The target is a bacterial cupin type-2 domain-containing protein.

Target sequence: MEPVNIENLKQFSKEGFRPNIIYMGTRFKIPLICMEDGQFIPPHPSAAGIFYVVEGTAEFTIVGEVKEVGAGSIVIASHGTERGIKAKGRLVVIAFHIT

Starting nanobody, numbered sequentially along its chain: EVQLAESGGGLVEPGGSLRLSCAASGRNLSNYDRGWGRQAPGKQRELVATIYSDGRTYYVDSVKGRFTISRDNAKNTVYLQMNSLKPEDTAVYYCNAYLIIDDIALGPSWGQGTQVTVSS

Here is the predicted structure of the unmutated complex.
């Protein structure tokens, strides 16, 4: 597989975000999540997820607890746990969903 | 194209109640997660409540026990029953819709908003 540079894949929209999909496979998925200030994903259950904050500040809601994290942070949600994200300023998160 | 239209906002005294509606058109949203956000002057838009496609609900702490979200899939509509309203609930209320496919969230789509004002 060819290496991917995420700087070329950053993509923002004020009307609603659509993640750029770096990889979609049977064992794991890698969306690149780019959010404008104030955009959010409500808490929802999903596959096990590893989230790396590339740029900006995020409010993660994990099982009802809110945690604010900045660039360089890793957030982990176990399979089936509810997780949500809110952007504080412009936010870039790379996610690894383990299926 | 999905379009969302809120209604039911207005002026109400503290302790009063309002019921907001959000009708969707352009697509049947029965398999979408639906919800409400709000934005007070000078503040970021914040999550208020979500009703998932399977019927489960989520509320932010500031509205738990006072607000109830519900959906009527036959009418492609979601509702927010707001009781025991406080001045702090004053905001423009926006409904939204998200689709979660294969663990990836798409959206939100937002309505145009309806004003709720709680004042004495």
């Amino acid at each position: 597989m060819e290496p991917v540079n995420i700087e070329n894949l950053k993509q923002f929209s004020k009307e609603g975000f659509r993640p750029n999909i770096i990889y979609m496979g049977t064992r794991f998925k890698i969306p690149l999540i780019c959010m404008e200030d104030g955009q959010f994903i409500p808490p929802h259950p999903s596959a096990a997820g590893i989230f790396y904050v590339v740029e900006g500040t995020a409010e993660f809601t994990i099982v009802g607890e809110v945690k604010e994290v900045g660039a360089g942070s890793i957030v982990i949600a176990s399979h089936g746990t509810e997780r949500g994200i809110k952007a504080k300023g412009r936010l870039v998160v790379i996610a690894f969903h383990i299926t | 194209e999905v379009q969302l239209a809120e209604s039911g906002g207005g002026l109400v005294e503290p302790g009063g109640s309002l019921r907001l509606s959000c009708a969707a058109s352009g697509r049947n949203l029965s398999n979408y997660d639906r919800g409400w956000g709000r934005q007070a002057p000078g503040k970021q838009r914040e999550l208020v409540a979500t009703i998932y496609s399977d019927g489960r609900t989520y509320y932010v702490d500031s509205v738990k026990g006072r607000f109830t979200i519900s959906r009527d899939n036959a009418k492609n509509t979601v509702y927010l029953q707001m009781n025991s309203l406080k001045p702090e609930d004053t905001a423009v209320y926006y409904c939204n819709a998200y689709l979660i496919i294969d663990d990836i969230a798409l959206g939100p789509s937002w309505g145009q908003g309806t004003q709720v004002t709680v004042s004495s």

Every structure and binding effect described here is predicted by computation, not measured in a laboratory.

## Variant 1: R56E, N96G, D102T

R56E in the binder's CDR2, with N96G and D102T in CDR3, gives a poorer predicted binder than the starting design. Binder R56 originally forms a salt bridge with target E82, so a glutamate there could bring like charges together. N96 only grazes target F40, and D102 hydrogen-bonds to target K29 through its backbone. The variant cannot be placed reliably on the target, so repulsion remains an inference.

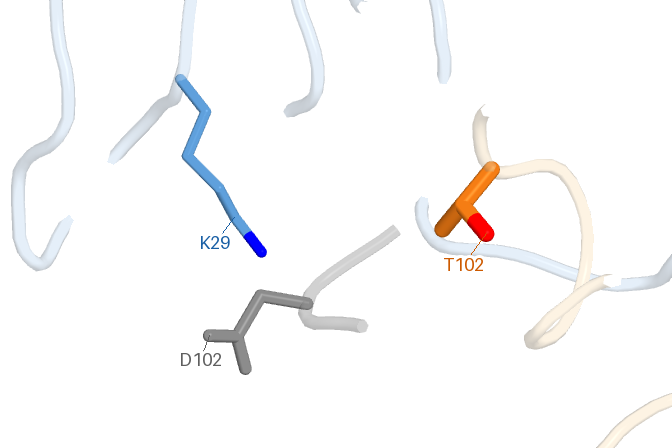
D102T near target K29, overlaid on the earlier pose, with the old side chain gray, the new one orange and target residues blue. In every panel, a dashed line is a polar contact in that particular model; the text goes by what most predictions agree on, which may be fewer bonds.

## Variant 2: Y52H, D103T

Pairing Y52H in CDR2 with D103T in CDR3 is predicted to weaken binding. In the starting design, Y52 lies against target P43 and H44 and hydrogen-bonds to the P43 backbone. D103 makes a salt bridge with target K29 and hydrogen bonds to S46 and the A47 backbone. No dependable pose emerges, but threonine lacks the charge that salt bridge needs.

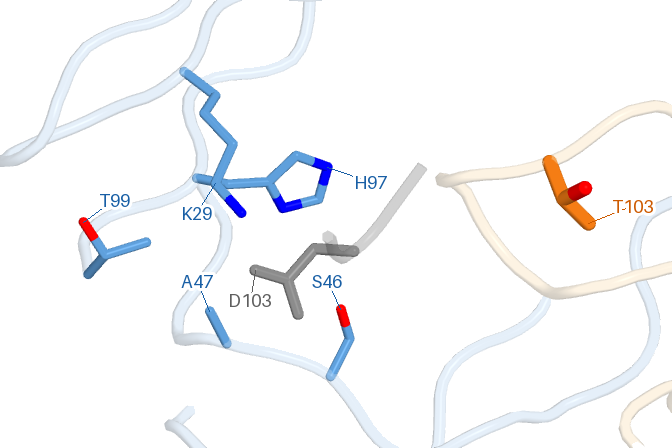
D103T overlaid on the earlier pose, among target K29, S46, A47 and H97.

## Variant 3: D33H, Y52V

With D33H in CDR1 and Y52V, the modelled interface deteriorates. Binder D33 has no consistent target partner, while valine at 52 gives up the ring and hydroxyl of a tyrosine that meets target P43 and H44. The new contacts are uncertain, and neither mutation can be blamed alone.

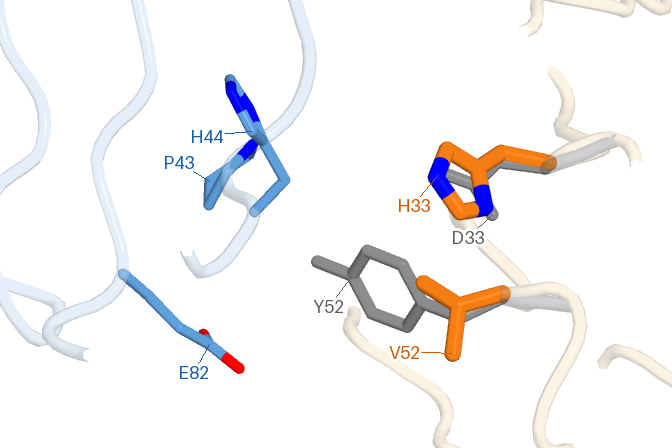
Y52V and D33H overlaid on the earlier pose, near target P43, H44 and E82.

## Variant 4: I104G, L106V

The CDR3 mutations I104G and L106V make a poorer predicted binder. I104 rests on target P19 and I21, whereas L106 only brushes F17, R18 and P19. Glycine removes a hydrophobic side chain and loosens the backbone, either of which might explain why the variant finds no clear binding position.

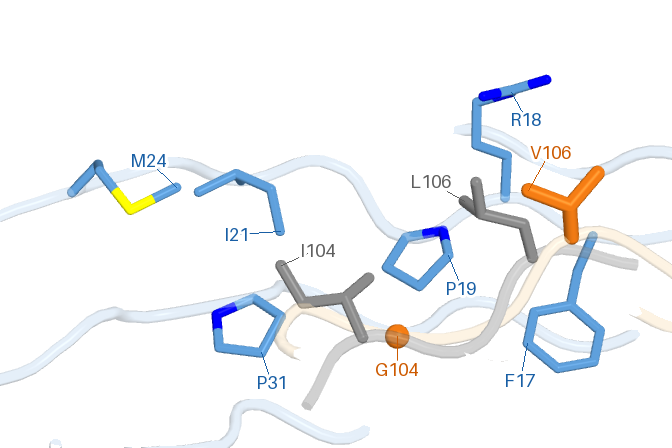
I104G and L106V beside target F17, R18, P19 and I21.

## Variant 5: Y52I, D103S

Predicted binding weakens with Y52I and D103S. Isoleucine has no hydroxyl to offer the backbone of target P43. Serine can hydrogen-bond, but it is shorter than aspartate and cannot balance the charge on target K29. Both losses are plausible causes, although there is no trustworthy pose to check them against.

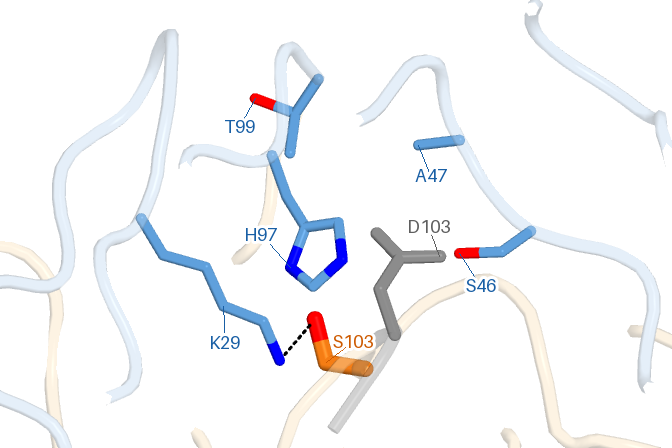
D103S with target K29, S46, A47 and H97.

## Variant 6: Y52L, Y98F, A105L

The modelled interface deteriorates when Y52L joins Y98F and A105L in CDR3. Binder Y98 covers target I41 and P42 and hydrogen-bonds to the F40 backbone, and A105 also touches I41. Two hydroxyls disappear, and leucine may be too bulky for the space alanine occupies. The variant's placement is too uncertain to tell.

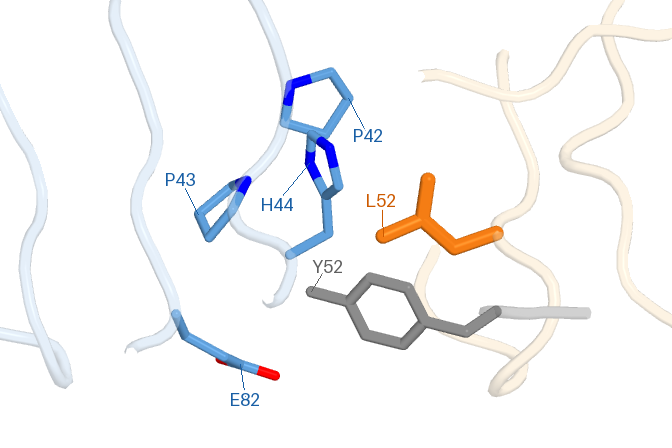
Y52L beside target P42, P43, H44 and E82.

## Variant 7: Y98F, I104V

Y98F with I104V is predicted to weaken binding. Both mutations are conservative: one removes the hydroxyl that can reach the backbone of target F40, and the other trims a carbon from the side chain lying on target P19 and I21. Even so, no reliable pose remains, suggesting that the starting interface has little to spare.

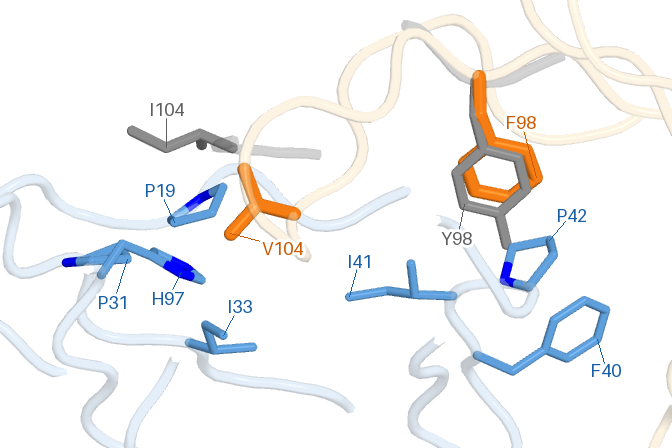
I104V and Y98F overlaid on the earlier pose, near target P19, P31, F40 and P42.

## Variant 8: Y98S, G107D

Y98S and G107D, both in CDR3, yield a poorer predicted binder, so the starting design is still the current lead. Serine lacks the ring that covers target I41 and P42. Binder G107 shares a backbone hydrogen bond with target F17, and aspartate would put a charge near that nonpolar residue. Without a settled pose, both explanations are tentative.

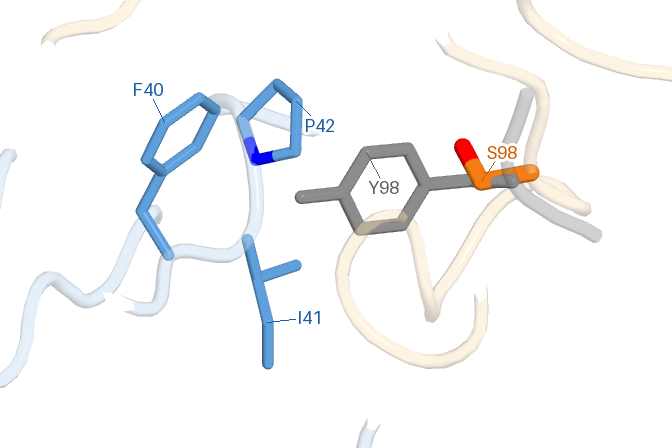
Y98S overlaid on the earlier pose, beside target F40, I41 and P42.

## Variant 9: D33H, D102S, G107A

Together, D33H, D102S and G107A are predicted to strengthen binding greatly, and all three pass into the current lead. Binder A107 sits against target G16 and F17, replacing glycine's backbone hydrogen bond with packing. S102 keeps the backbone bond to target K29 and now also leans on it, while H33 just reaches target H44.

Elsewhere, Y98 gains a hydrogen bond to the backbone of target P43, and Y52 and Y58 meet target E82 and G64, respectively. Binder L47 loses its packing with target P42, as does D103 with S46. The benefit may come from this wider resettling, and no single mutation can claim it.

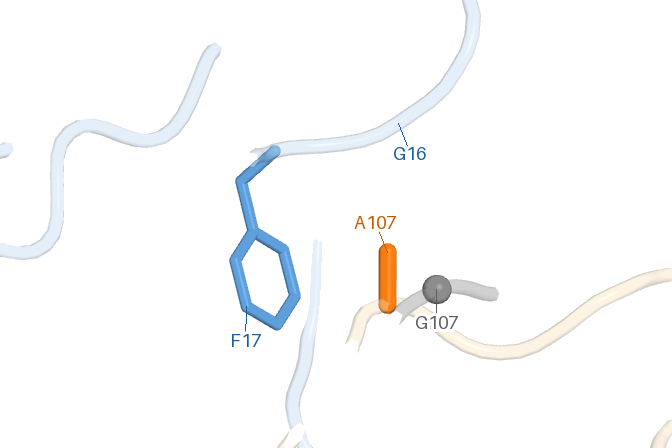
G107A beside target G16 and F17.

## Variant 10: Y58V, S102D

Y58V in CDR2 with the reversion S102D gives a far poorer predicted binder than the current lead. Y58 spans target P43, T61 and G64, a surface that valine is probably too small to cover. Aspartate at 102 may also disturb the fit against target K29 despite its complementary charge, but the variant's contacts cannot be assigned reliably.

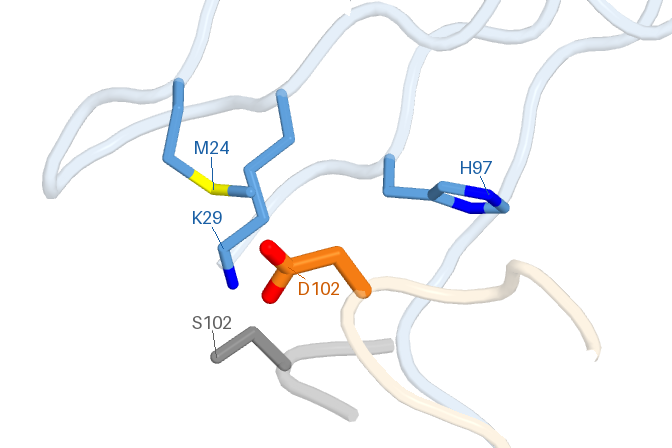
S102D overlaid on the earlier pose, near target M24, K29 and H97.

## Variant 11: Y52F, Y98F, A107N

Under Y52F, Y98F and A107N, the modelled interface deteriorates sharply. Both tyrosines lose their hydrogen bonds to the backbone of target P43. F52 retains only target H44, giving up P43, P45 and E82, while F98 stays on P42. N107 regains the backbone bond to target F17 but leaves G16. Added framework contacts, including binder Q44 against target D37 and G38, apparently do not compensate.

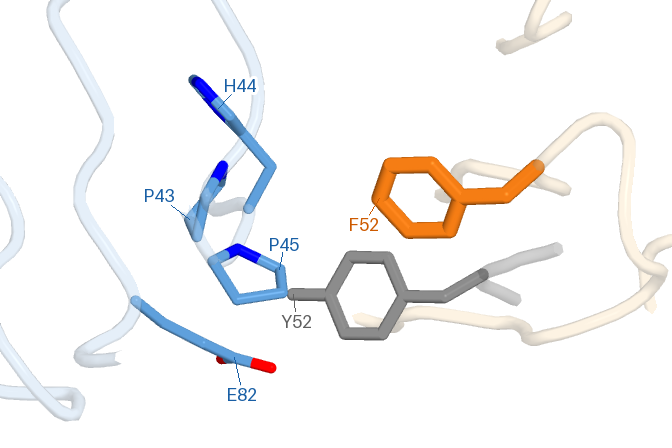
Y52F with target P43, H44, P45 and E82.

## Variant 12: R56L, L106I

R56L and L106I are predicted to weaken binding greatly. Leucine cannot reproduce the salt bridge from binder R56 to target E82, or any side-chain hydrogen bond. Since L106 only skims target F17, position 56 is the likelier cause, although an effect on the shape of CDR3 cannot be excluded without a clear pose.

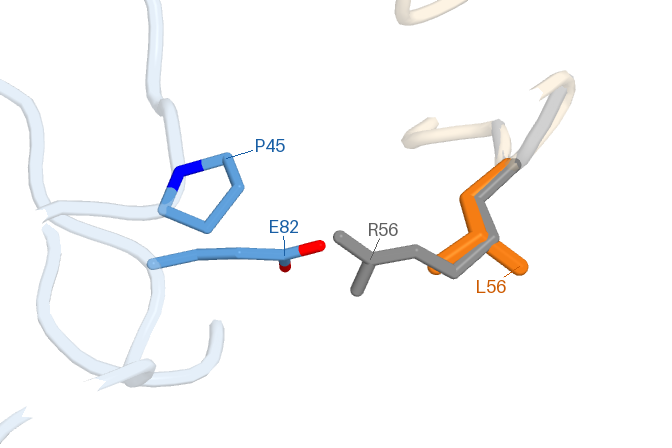
R56L overlaid on the earlier pose, near target P45 and E82.

## Variant 13: I101V, A105P

The CDR3 pair I101V and A105P gives a better predicted binder, which becomes the current lead. Position 101 has no lasting target contact before or after, and P105 touches target I41 as alanine does. Binder S102 loses its packing against target K29, and D103 loses a backbone bond to S46. The contacts do not explain the gain, though proline may help hold the loop in its bound shape.

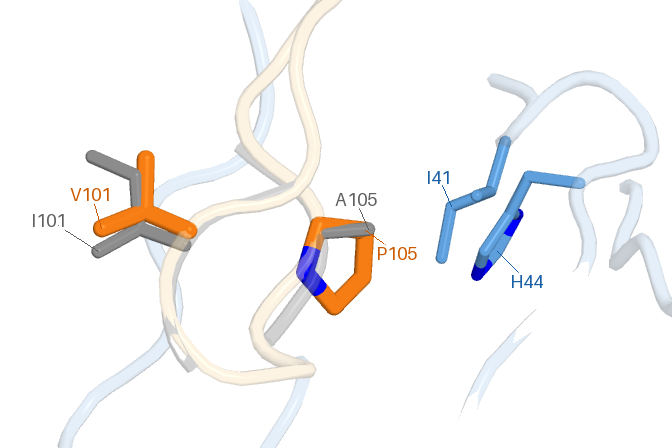
A105P and I101V with target I41 and H44.

## Variant 14: Y98L, D103G

The modelled interface deteriorates severely with Y98L and D103G. L98 touches target P42 and H44 but loses the hydrogen bond to P43. G103 makes backbone bonds to target S46 and H97, yet the salt bridge to K29 and the contacts with A47 are gone. Backbone bonding seems a poor substitute for the aspartate's polar network, though Y98L may share the cost.

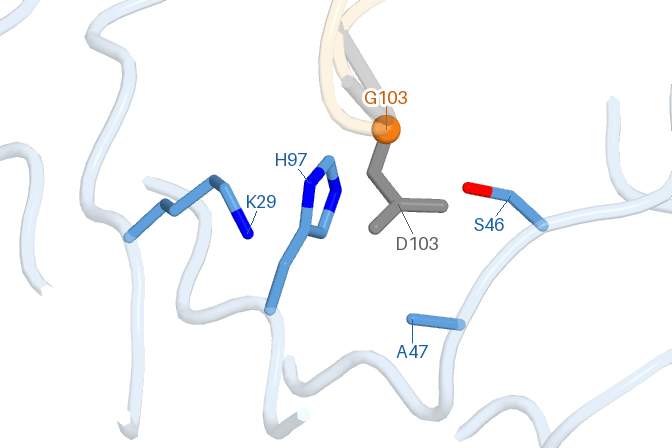
D103G among target K29, S46, A47 and H97.

## Variant 15: R56N, P105E, A107L

Combining R56N, P105E and A107L produces a much poorer predicted binder. Asparagine cannot form a salt bridge with target E82, glutamate brings a charge toward the hydrophobic target I41, and leucine may crowd target G16 and F17. No convincing pose is available to separate these possibilities.

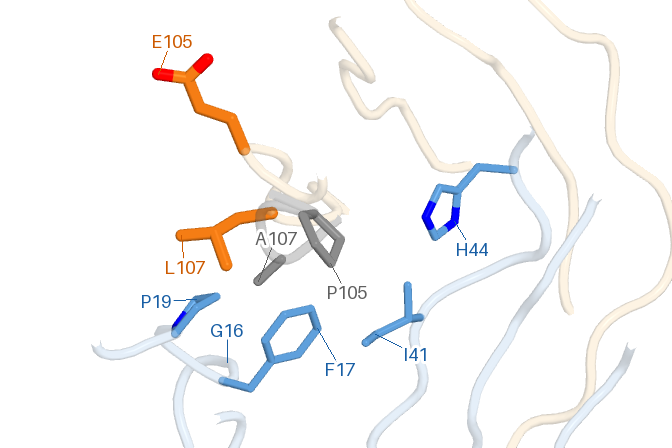
P105E and A107L overlaid on the earlier pose, near target G16, F17 and I41.

## Variant 16: Y98F, A107G

Y98F with A107G leaves predicted binding about the same, and the current lead is kept. F98 lies on target P42 and H44 without the hydrogen bond to P43, while G107 recovers its backbone bond to target F17. Binder L47 and P105 gain contacts with target P42 and F17, respectively, and R56 loses its salt bridge. Gains and losses may cancel. In this setting, neither the hydroxyl at 98 nor the methyl at 107 appears indispensable.

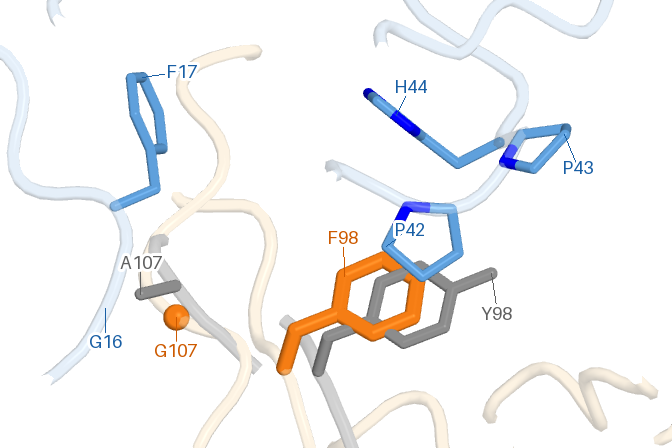
Y98F and A107G with target G16, F17, P42, P43 and H44.

## Variant 17: Y98W, S102G

Predicted binding weakens with Y98W and S102G. W98 contacts target P42 and H44 but makes no bond to P43, and G102 preserves the backbone bond to target K29. Binder Y52, meanwhile, loses its packing against target P43, P45 and E82. The larger ring may displace its neighbours, or glycine may make CDR3 too mobile.

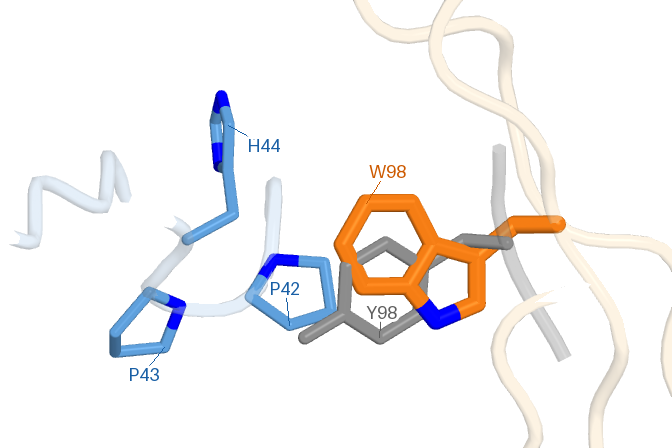
Y98W beside target P42, P43 and H44.

## Variant 18: Y52V, N96I

With Y52V and N96I, the modelled interface improves, and both mutations join the current lead. Where N96 only brushes target P42, I96 sets a hydrophobic side chain against target F40. V52 keeps only target P45 from the tyrosine's broad contact. Binder R56 trades its salt bridge for packing against target P45 and E82 and a hydrogen bond to the G80 backbone.

Y52V also appears in variant 3, a poorer predicted binder. Either its effect depends on the surrounding sequence, or I96 outweighs its cost.

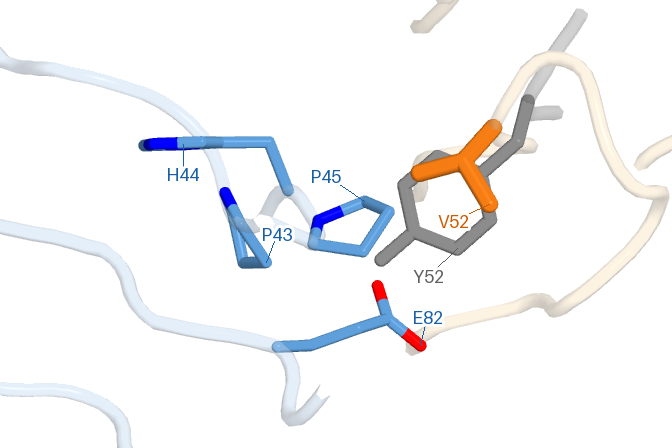
Y52V with target P43, H44, P45 and E82.

## Variant 19: R56G, Y58R

The CDR2 mutations R56G and Y58R are predicted to weaken binding and are not kept. G56 loses the arginine's contacts with target P45, G80 and E82. R58 only grazes target P43, G64 and E82, where tyrosine rests on P43, T61 and G64. An arginine two positions along seems to replace neither side chain.

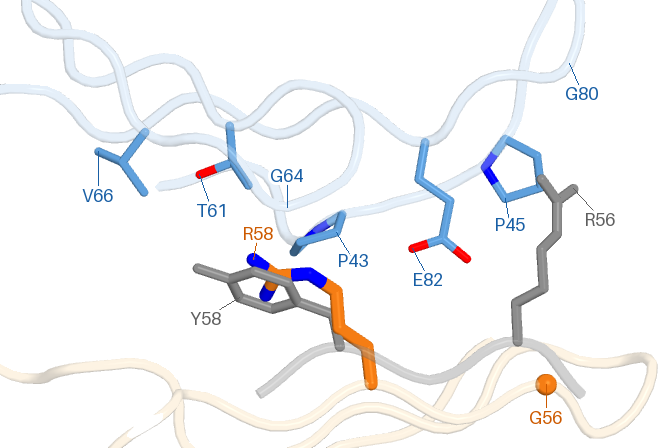
Y58R and R56G near target P43, P45, T61, G64, G80 and E82.

## What the predictions favor

The best design overall carries D33H, Y52V, N96I, I101V, D102S, A105P and G107A. It is a far better predicted binder than the starting nanobody, and its interface is modelled with confidence.

Final sequence: EVQLAESGGGLVEPGGSLRLSCAASGRNLSNYHRGWGRQAPGKQRELVATIVSDGRTYYVDSVKGRFTISRDNAKNTVYLQMNSLKPEDTAVYYCIAYLIVSDIPLAPSWGQGTQVTVSS

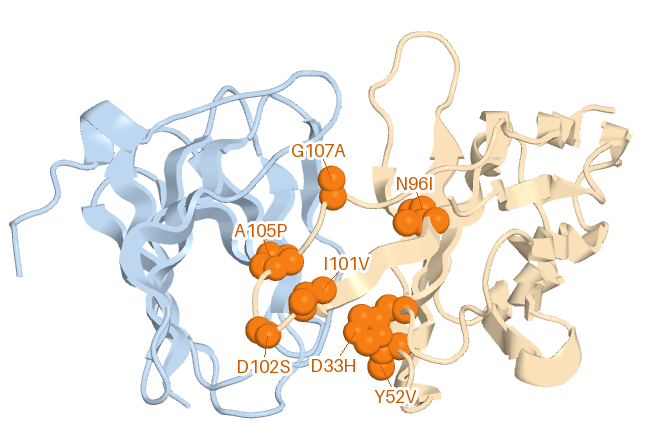
The final complex, with the target pale blue, the binder pale orange and the side chains that differ from the start as orange spheres.

The predictions favor a binder that covers the target's stretch from F40 to P45 with nonpolar and aromatic side chains. Binder L47, I96 and W110 meet target F40, P105 meets I41, Y98 and P108 meet P42, Y58 meets P43, I100 meets H44, and V52 meets P45. Binder I104 occupies a separate hydrophobic patch formed by target P19, I21, M24 and P31. At binder position 98 the preference is for tyrosine, with phenylalanine tolerated in one setting, and at 107 it is for a small residue, alanine or glycine.

Polar contacts border this surface. The predictions favor aspartate at binder position 103, facing target K29, S46, A47 and H97, with serine beside it at 102. They also favor arginine at 56, reaching target G80 and E82 even without a salt bridge. In the framework, Q44 hydrogen-bonds to target D37, and the R45 backbone to target K86.

Poorer predicted binding accompanies replacing binder R56, Y58 or D103, shortening I104, putting serine, leucine or tryptophan at 98, and adding long or charged side chains at 105 or 107. Because every variant combines mutations, each of these preferences is an inference from grouped changes.